# Reading a nanobody interface with a TonB C-terminal domain

The target is a TonB C-terminal domain-containing protein from Burkholderiaceae.

Target sequence: MAKGSGKIRARYPTKIMRKLIASTAALTLTLTGCAQPRHPDTRIDCLIQAPAYPLLSREHGETGTAAVKATVDADGRLISVTIAHSSGHTKLDEAALAAMRGSTCKPLYKGGERVPFTFTQPYRFALGEQSPLHPQ

Starting nanobody, numbered sequentially: QVQLQESGGGLVQAGGSLRLSCVASGRSFSNFFSVWFRQAPGKERKFVAAIFLDNTWYAESVKGRFTISRDNAKNTVHLQMNSLKPEDTAVYYCHSDGSFSDPDYWGKGTQVTVSS

Backbone model:
Amino acid sequence: MAKGSGKIRARYPTKIMRKLIASTAALTLTLTGCAQPRHPDTRIDCLIQAPAYPLLSREHGETGTAAVKATVDADGRLISVTIAHSSGHTKLDEAALAAMRGSTCKPLYKGGERVPFTFTQPYRFALGEQSPLHPQ
Amino acid sequence: QVQLQESGGGLVQAGGSLRLSCVASGRSFSNFFSVWFRQAPGKERKFVAAIFLDNTWYAESVKGRFTISRDNAKNTVHLQMNSLKPEDTAVYYCHSDGSFSDPDYWGKGTQVTVSS
């Protein structure tokens, strides 16, 4: 079976249909170019979940930025989440990983094809009024 | 630092086969997201194949003809290219981890020319 989603059709099934040229004898329209429309190129588009600040980290004044690397398959599913650069605190790193695991991504299109990709997301943990979860 | 070196390109008749290799130095390929791209003259780089852990992906135009694989012991990613067509003529680039826009994670490329 060919890669990608099936033959996606417009709301009206007059263009995206069977690949066969209909060979009707009399008064039919000639069907030409039954190929599926190519999907335009897109950008990485993920809905990134915010991390929860761990209580003990907050109490101990732990701050920093964890850089989390995510790998996304061609269907937009996250298949790997790892620490690319530690915040310096294990609990903050774990919170960043959990937040990324709860995030979702759309498929990425290049040249009409869905392609897998990787990206790195910084998660900043700071104390004070900059976080709605940690008003100080 | 990771440095990538492609090899195995050359001139081949249509219907023939080539095997490309991408060798990393400095760091292990295991657990790296690795991709082959190709670029014909005057065209954009286009996705060919990718491998990550036990997962592989292929562009529709090469599916069934090309196979990507990894040899962790040799720190090498391979692209086996069978049933080559003139349309496969391009410079083939290896990319491993990092942003697609970061030149430090691209190889220098290897030329593949398929004559009819």

Every structure and outcome here is computed, with no laboratory measurement behind it.

## The binder around the target's Pro116

Is the Phe33Met/Ala50Tyr mutant predicted to bind more strongly than the starting design?

Prediction: No, far more weakly. Phe33 in CDR1 rests on the target's Pro116, Phe117 and Thr118, while Ala50 in CDR2 grazes Pro116. Tyrosine may crowd this spot, but the mutant has no reliable pose to inspect. The start remains the working design.

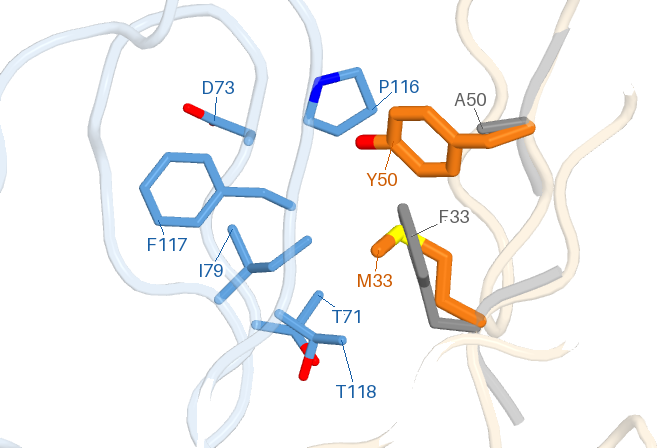
Phe33Met and Ala50Tyr overlaid near target Pro116, Phe117 and Thr118, with old side chains gray, new ones orange and target residues blue. Dashes in these pictures mark polar contacts in a single prediction; the text counts only contacts that most of the models share.

Is predicted binding diminished by Trp57Phe with Gly98Ser?

Prediction: Yes, greatly. Trp57 in CDR2 spans the target's Asp73, Ile79 and Pro116, whereas Gly98 in CDR3 has no stable partner. A smaller ring may cover too little, though the model cannot place this mutant with confidence.

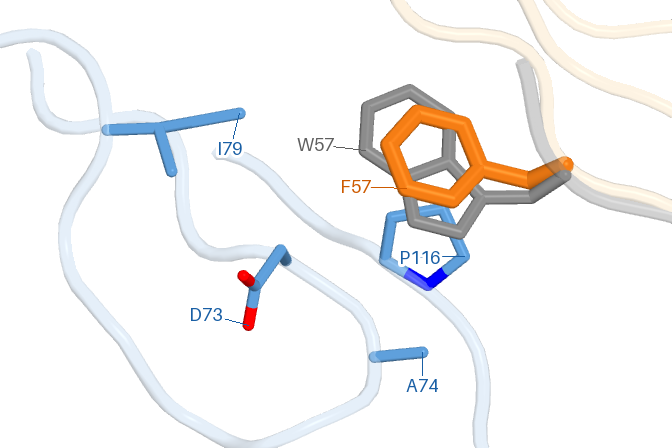
Trp57Phe overlaid near target Asp73, Ile79 and Pro116.

Do Ala59Gln and Phe100Tyr improve the modelled fit?

Prediction: No, binding worsens sharply. Ala59 in CDR2 only brushes the target's Glu113, and Phe100 in CDR3 makes no lasting contact. These contacts do not explain why the pose becomes uncertain.

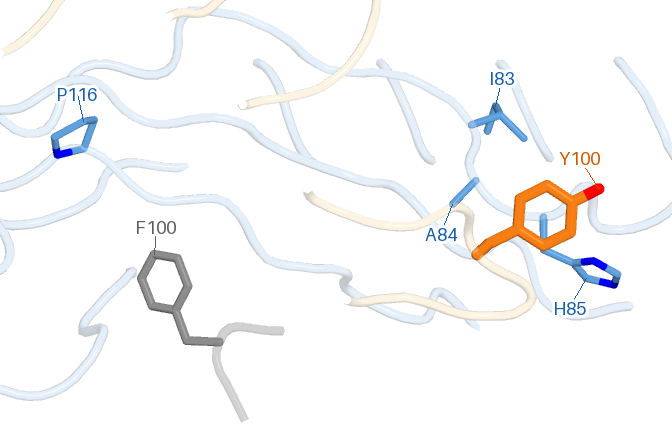
Phe100Tyr overlaid near target Ile83, Ala84 and His85.

Is Phe33Trp/Tyr58Asp/Gly98Ile a stronger predicted binder than the working design?

Prediction: No, much weaker. Of the original residues, only Phe33 steadily touches the target. Tryptophan could be too bulky for the Pro116 patch, but with three mutations and no trustworthy pose, the cause stays open.

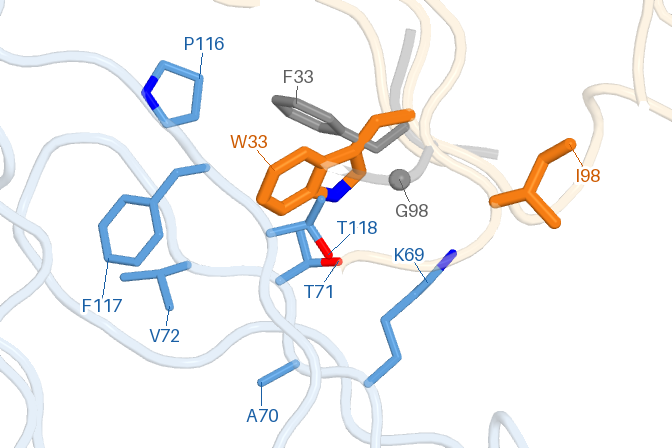
Phe33Trp and Gly98Ile overlaid near target Lys69, Thr71 and Pro116 to Thr118.

Do Phe33Tyr, Phe52Tyr and Phe100Tyr diminish predicted binding?

Prediction: Yes, severely. Each mutation adds a hydroxyl, including at Phe52 in CDR2, which lies against the target's Thr71 and Ser80. Burying a hydroxyl without a partner is costly, a possibility that the unresolved pose leaves untested.

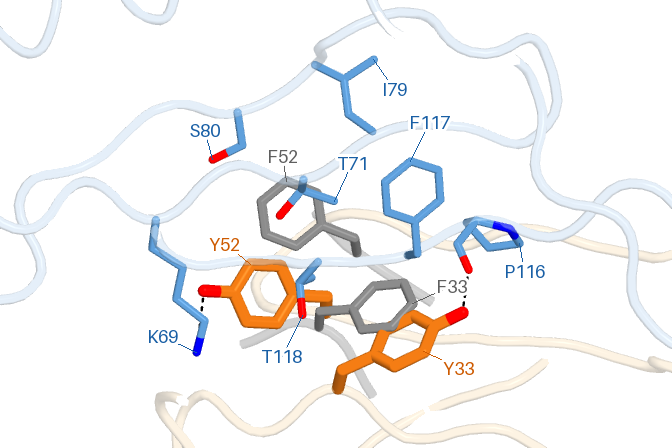
Phe33Tyr and Phe52Tyr near target Thr71, Ser80 and Pro116 to Thr118.

Do Phe33Leu, Leu53Arg and Asp102Leu improve modelled complementarity?

Prediction: Yes, binding improves greatly. Leu33 keeps phenylalanine's partners. Arg53 in CDR2 now skims the target's Ile79, Ser80 and Thr82, while position 102 in CDR3 still has no steady contact. The binder's Phe47 and Ala59 settle against Glu113, and Ala50 against Pro116. The smaller leucine may allow closer seating, though its effect is not isolated. This mutant becomes the working design.

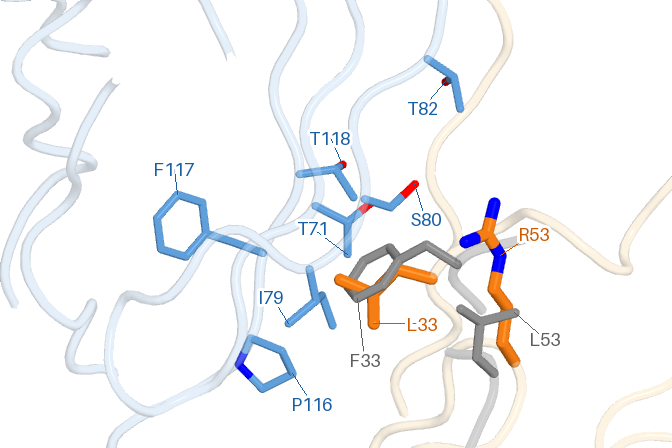
Phe33Leu and Leu53Arg near target Ile79, Ser80, Thr82 and Pro116 to Thr118.

Is Leu33Met/Trp57Ile/Asp97Tyr predicted to bind more strongly?

Prediction: No, far more weakly, with no dependable pose. Asp97 in CDR3 forms a salt bridge with the target's Lys69 and a hydrogen bond with Thr118. Tyrosine removes that charge while both side chains on Pro116 are also replaced, so several causes are plausible.

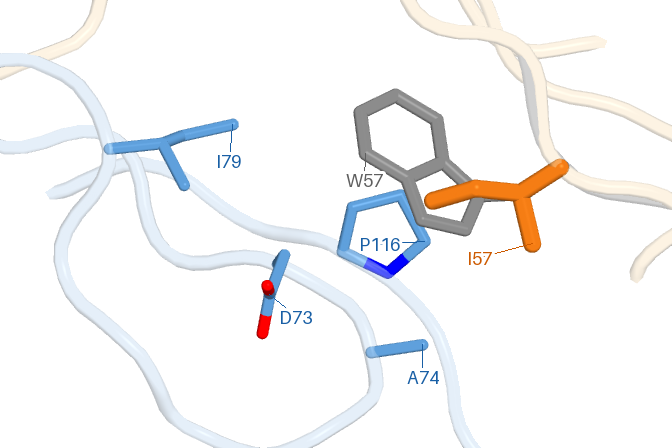
Trp57Ile overlaid near target Asp73, Ile79 and Pro116.

Is computed binding diminished in Phe32Met/Leu33Trp/Ala59Lys?

Prediction: Yes, heavily. In the working design, Phe32 in CDR1 grazes the target's Lys69, Leu33 covers the Pro116 patch and Ala59 meets Glu113. Lysine could in principle pair with that glutamate, but no convincing pose emerges. Crowding by Trp33 is again a suspect.

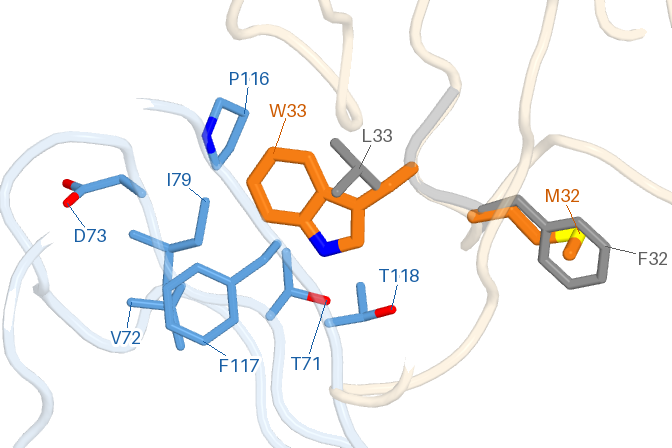
Leu33Trp and Phe32Met overlaid near target Thr71 and Pro116 to Thr118.

## The binder around the target's Lys69 and Thr82

Do Gly98Asp and Pro103Asp improve the modelled interface?

Prediction: Yes, binding improves. Neither CDR3 position had a steady contact. In a shifted pose, Asp98 makes a backbone hydrogen bond with the target's Lys69, and Asp103 lightly touches that lysine. The binder's Ser99 and Phe100 now lie on Thr82, Ser99 adding a backbone hydrogen bond, while Phe47 leaves Glu113. Negative charge may help draw the loop toward Lys69, although no new salt bridge appears. Both mutations join the working design.

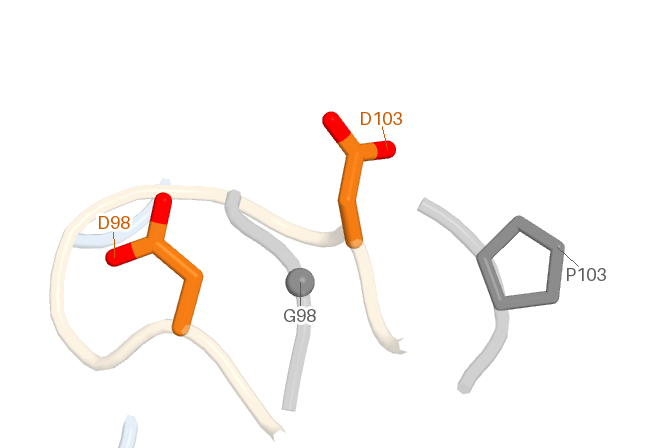
Gly98Asp and Pro103Asp, with the old binder overlaid on the new pose.

Is Phe32Asp/Asn55Tyr/Ser99Ile a stronger predicted binder?

Prediction: Yes, stronger. Tyr55 in CDR2 rests on the target's Ile79, which asparagine only brushed. Ile99 retains the backbone hydrogen bond and packing with Thr82 and also leans on Lys69. Position 32 has no steady contact before or after. Added nonpolar contact probably helps, and all three mutations are carried forward.

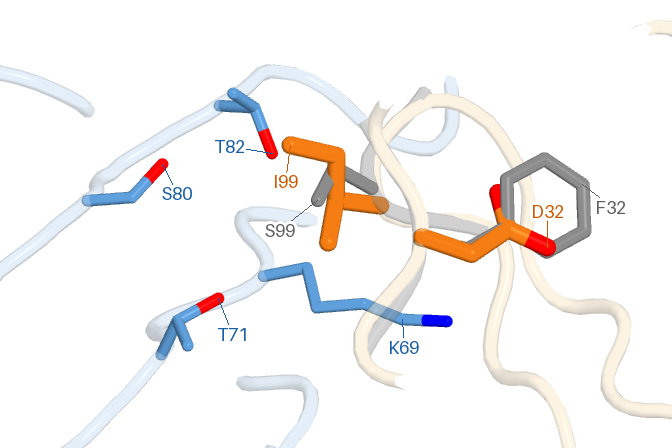
Ser99Ile and Phe32Asp near target Lys69, Thr71, Ser80 and Thr82.

## CDR2 and its neighbours

Do Ala50Gly, Phe52Val and Leu102Glu diminish predicted binding?

Prediction: Yes, greatly. Phe52 covers the target's Thr71, Ile79 and Ser80, but valine scarcely reaches the first two. Gly50 loses a light touch on Pro116, and Glu102, like the leucine, only skims the target. As the pose shifts, Trp57 gains Ala74 and Ile99 stops packing on Lys69. Lost side-chain bulk is a likely contributor.

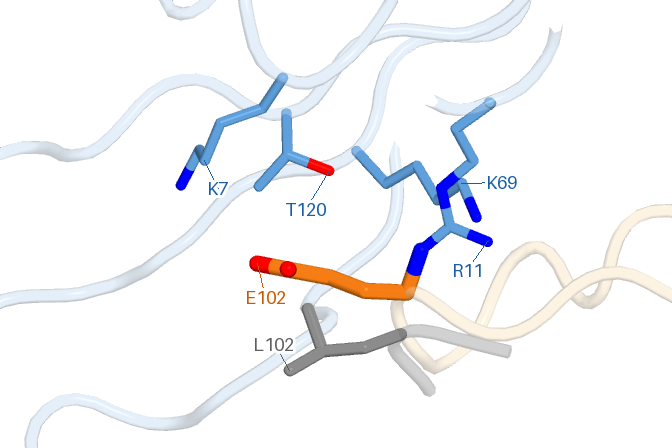
Leu102Glu near target Lys69 and Thr120, with the old binder overlaid on the new pose.

Do Arg53Thr and Ala59Asn improve the computed fit?

Prediction: No, binding worsens. The pose moves, and Thr53 loses arginine's faint contact with the target's Ile79 and Ser80. Asn59 meets Glu113 as alanine did. Such small differences do not clearly explain the decline.

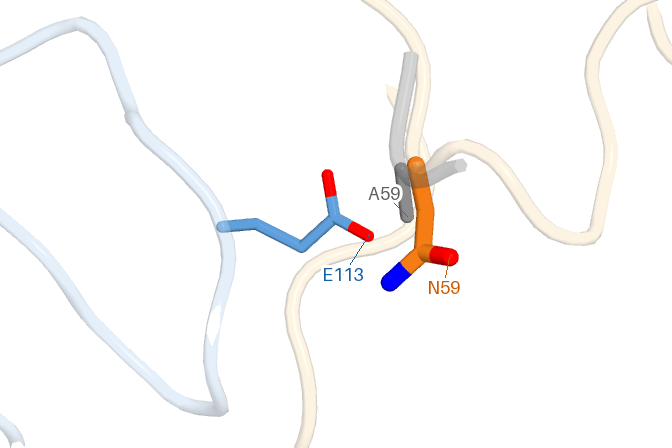
Ala59Asn beside target Glu113.

Is Arg53His/Ser101Phe/Leu102Tyr predicted to bind more strongly?

Prediction: No, more weakly. None of the new residues holds a contact, and the backbone hydrogen bond from position 101 to the target's Lys69 disappears. In the shifted pose, Asp98 and Ile99 also lose their contacts with Lys69, and Ala59 leaves Glu113. The two added rings may displace CDR3.

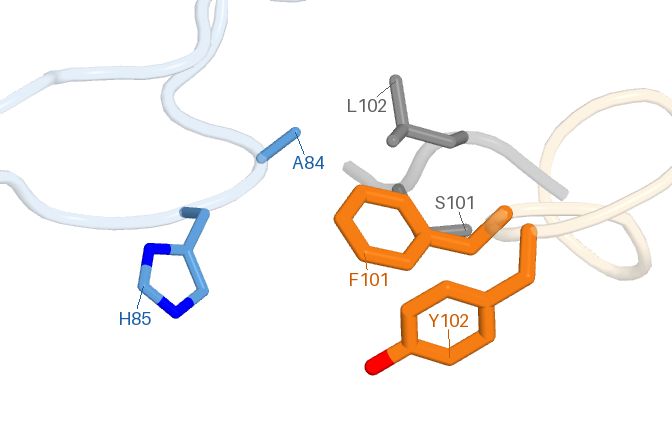
Ser101Phe and Leu102Tyr near target Ala84 and His85, with the old binder overlaid on the new pose.

Is modelled binding diminished by Phe52Thr with Trp57Tyr?

Prediction: Yes, sharply. The binder shifts, and Thr52 trades packing on the target's Thr71, Ile79 and Ser80 for a hydrogen bond to Thr118. Tyr57 keeps Pro116 and gains Val115, but loses Asp73 and Ile79. Ile99 no longer packs on Lys69 or Thr82. The new contacts apparently cannot replace what the two original rings covered.

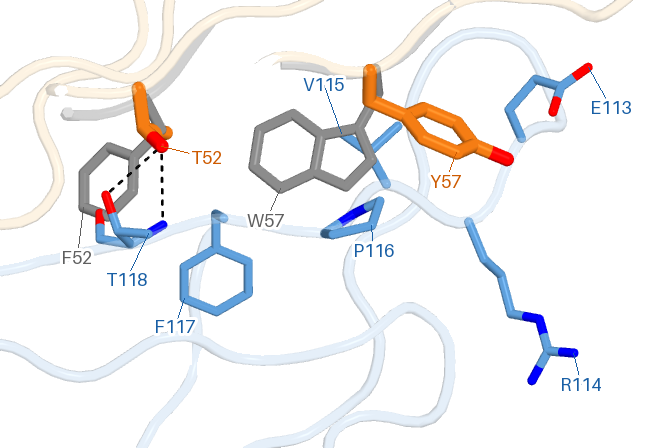
Trp57Tyr and Phe52Thr near target Glu113 to Thr118, with the old binder overlaid on the new pose.

## CDR1 and CDR3

Do Leu33Val, Asp98Tyr and Ile99Ser improve predicted complementarity?

Prediction: No, binding worsens greatly. The shorter Val33 loses the target's Thr118, while Tyr98 and Ser99 lose their hold on Lys69 and Thr82. In the altered pose, the binder's Asp32 forms a salt bridge with Lys69 and Phe37 meets Lys110, but Arg27 brings a like charge near Lys69. Phe47 leaves Pro116, and Ala59 and Glu60 leave Glu113. These widespread losses seem to outweigh the gains.

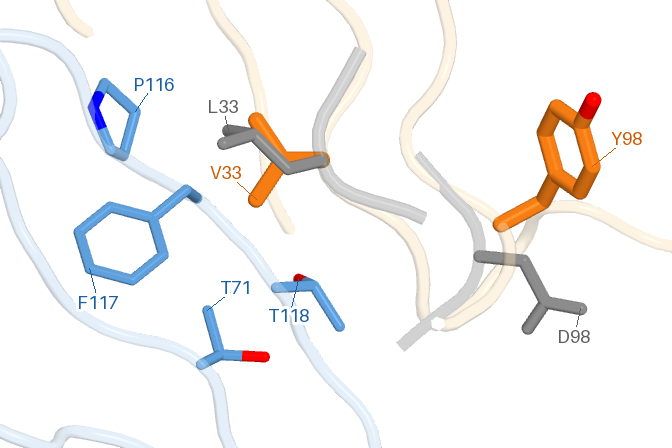
Leu33Val and Asp98Tyr near target Thr71 and Pro116 to Thr118, with the old binder overlaid on the new pose.

Is Leu33Glu/Asp97Asn/Asp98Tyr a stronger predicted binder?

Prediction: No, far weaker, and its pose is unreliable. The mutations put a charge where leucine covers the target's largely nonpolar Pro116 patch and remove two negative charges beside Lys69, including its salt-bridge partner. Either change could be costly.

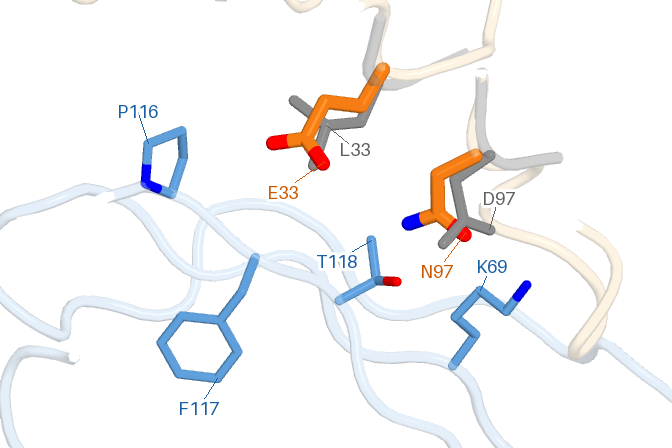
Leu33Glu and Asp97Asn overlaid near target Lys69 and Pro116 to Thr118.

Do Phe100Tyr and Ser101Asn diminish predicted binding?

Prediction: Yes, it is diminished. Tyr100 still rests on the target's Thr82, and Asn101 keeps the backbone hydrogen bond with Lys69, so the contacts offer no explanation.

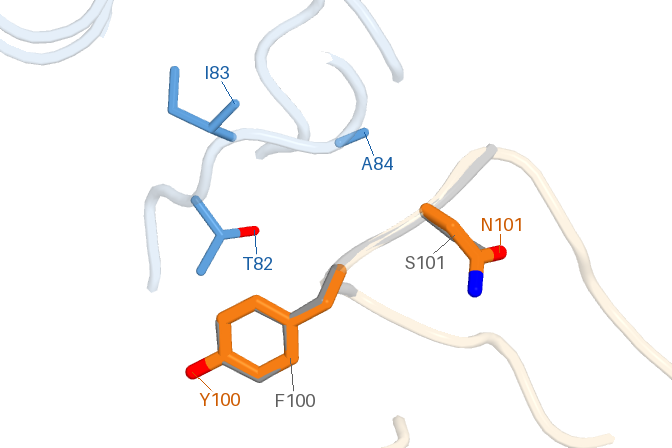
Phe100Tyr and Ser101Asn near target Thr82, Ile83 and Ala84.

## What this target wants from a binder

The best design carries Phe32Asp, Phe33Leu, Leu53Arg, Asn55Tyr, Gly98Asp, Ser99Ile, Asp102Leu and Pro103Asp. It is predicted to bind far better than the start, with a confidently modelled interface.

Final sequence: QVQLQESGGGLVQAGGSLRLSCVASGRSFSNDLSVWFRQAPGKERKFVAAIFRDYTWYAESVKGRFTISRDNAKNTVHLQMNSLKPEDTAVYYCHSDDIFSLDDYWGKGTQVTVSS

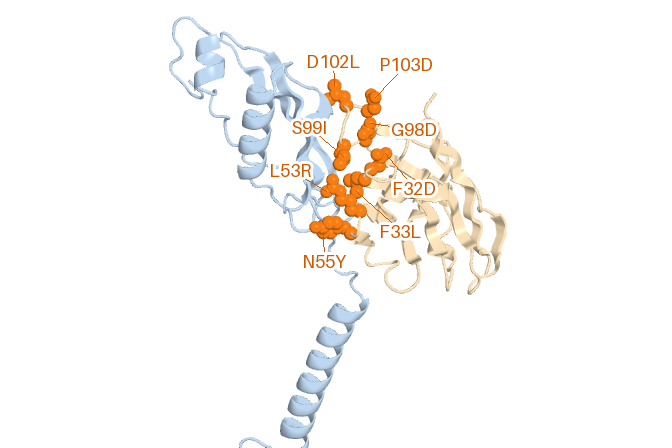
The final complex, with the target pale blue, the binder pale orange and side chains that differ from the start as orange spheres.

Because mutations come in groups, preferences at single positions are inferences. The predictions favor a medium-sized nonpolar leucine at binder position 33, against the target's Pro116, Phe117 and Thr118. They favor aromatic cover nearby: Phe47 on Val115 and Pro116, Phe52 on Thr71, Ile79 and Ser80, Tyr55 on Ile79, and Trp57 across Asp73, Ile79 and Pro116. A small Ala59 and a backbone hydrogen bond from Glu60 hold the target's Glu113.

In CDR3, they favor a negative Asp97 paired with the target's Lys69, supported by backbone hydrogen bonds from Asp98 and Ser101, with nonpolar Ile99 and Phe100 against Thr82.

The predictions argue against shrinking binder positions 52 or 57, placing larger rings or a charge at 33, removing the aspartates at 97 and 98, or introducing tyrosine at 100 or rings at 101 and 102.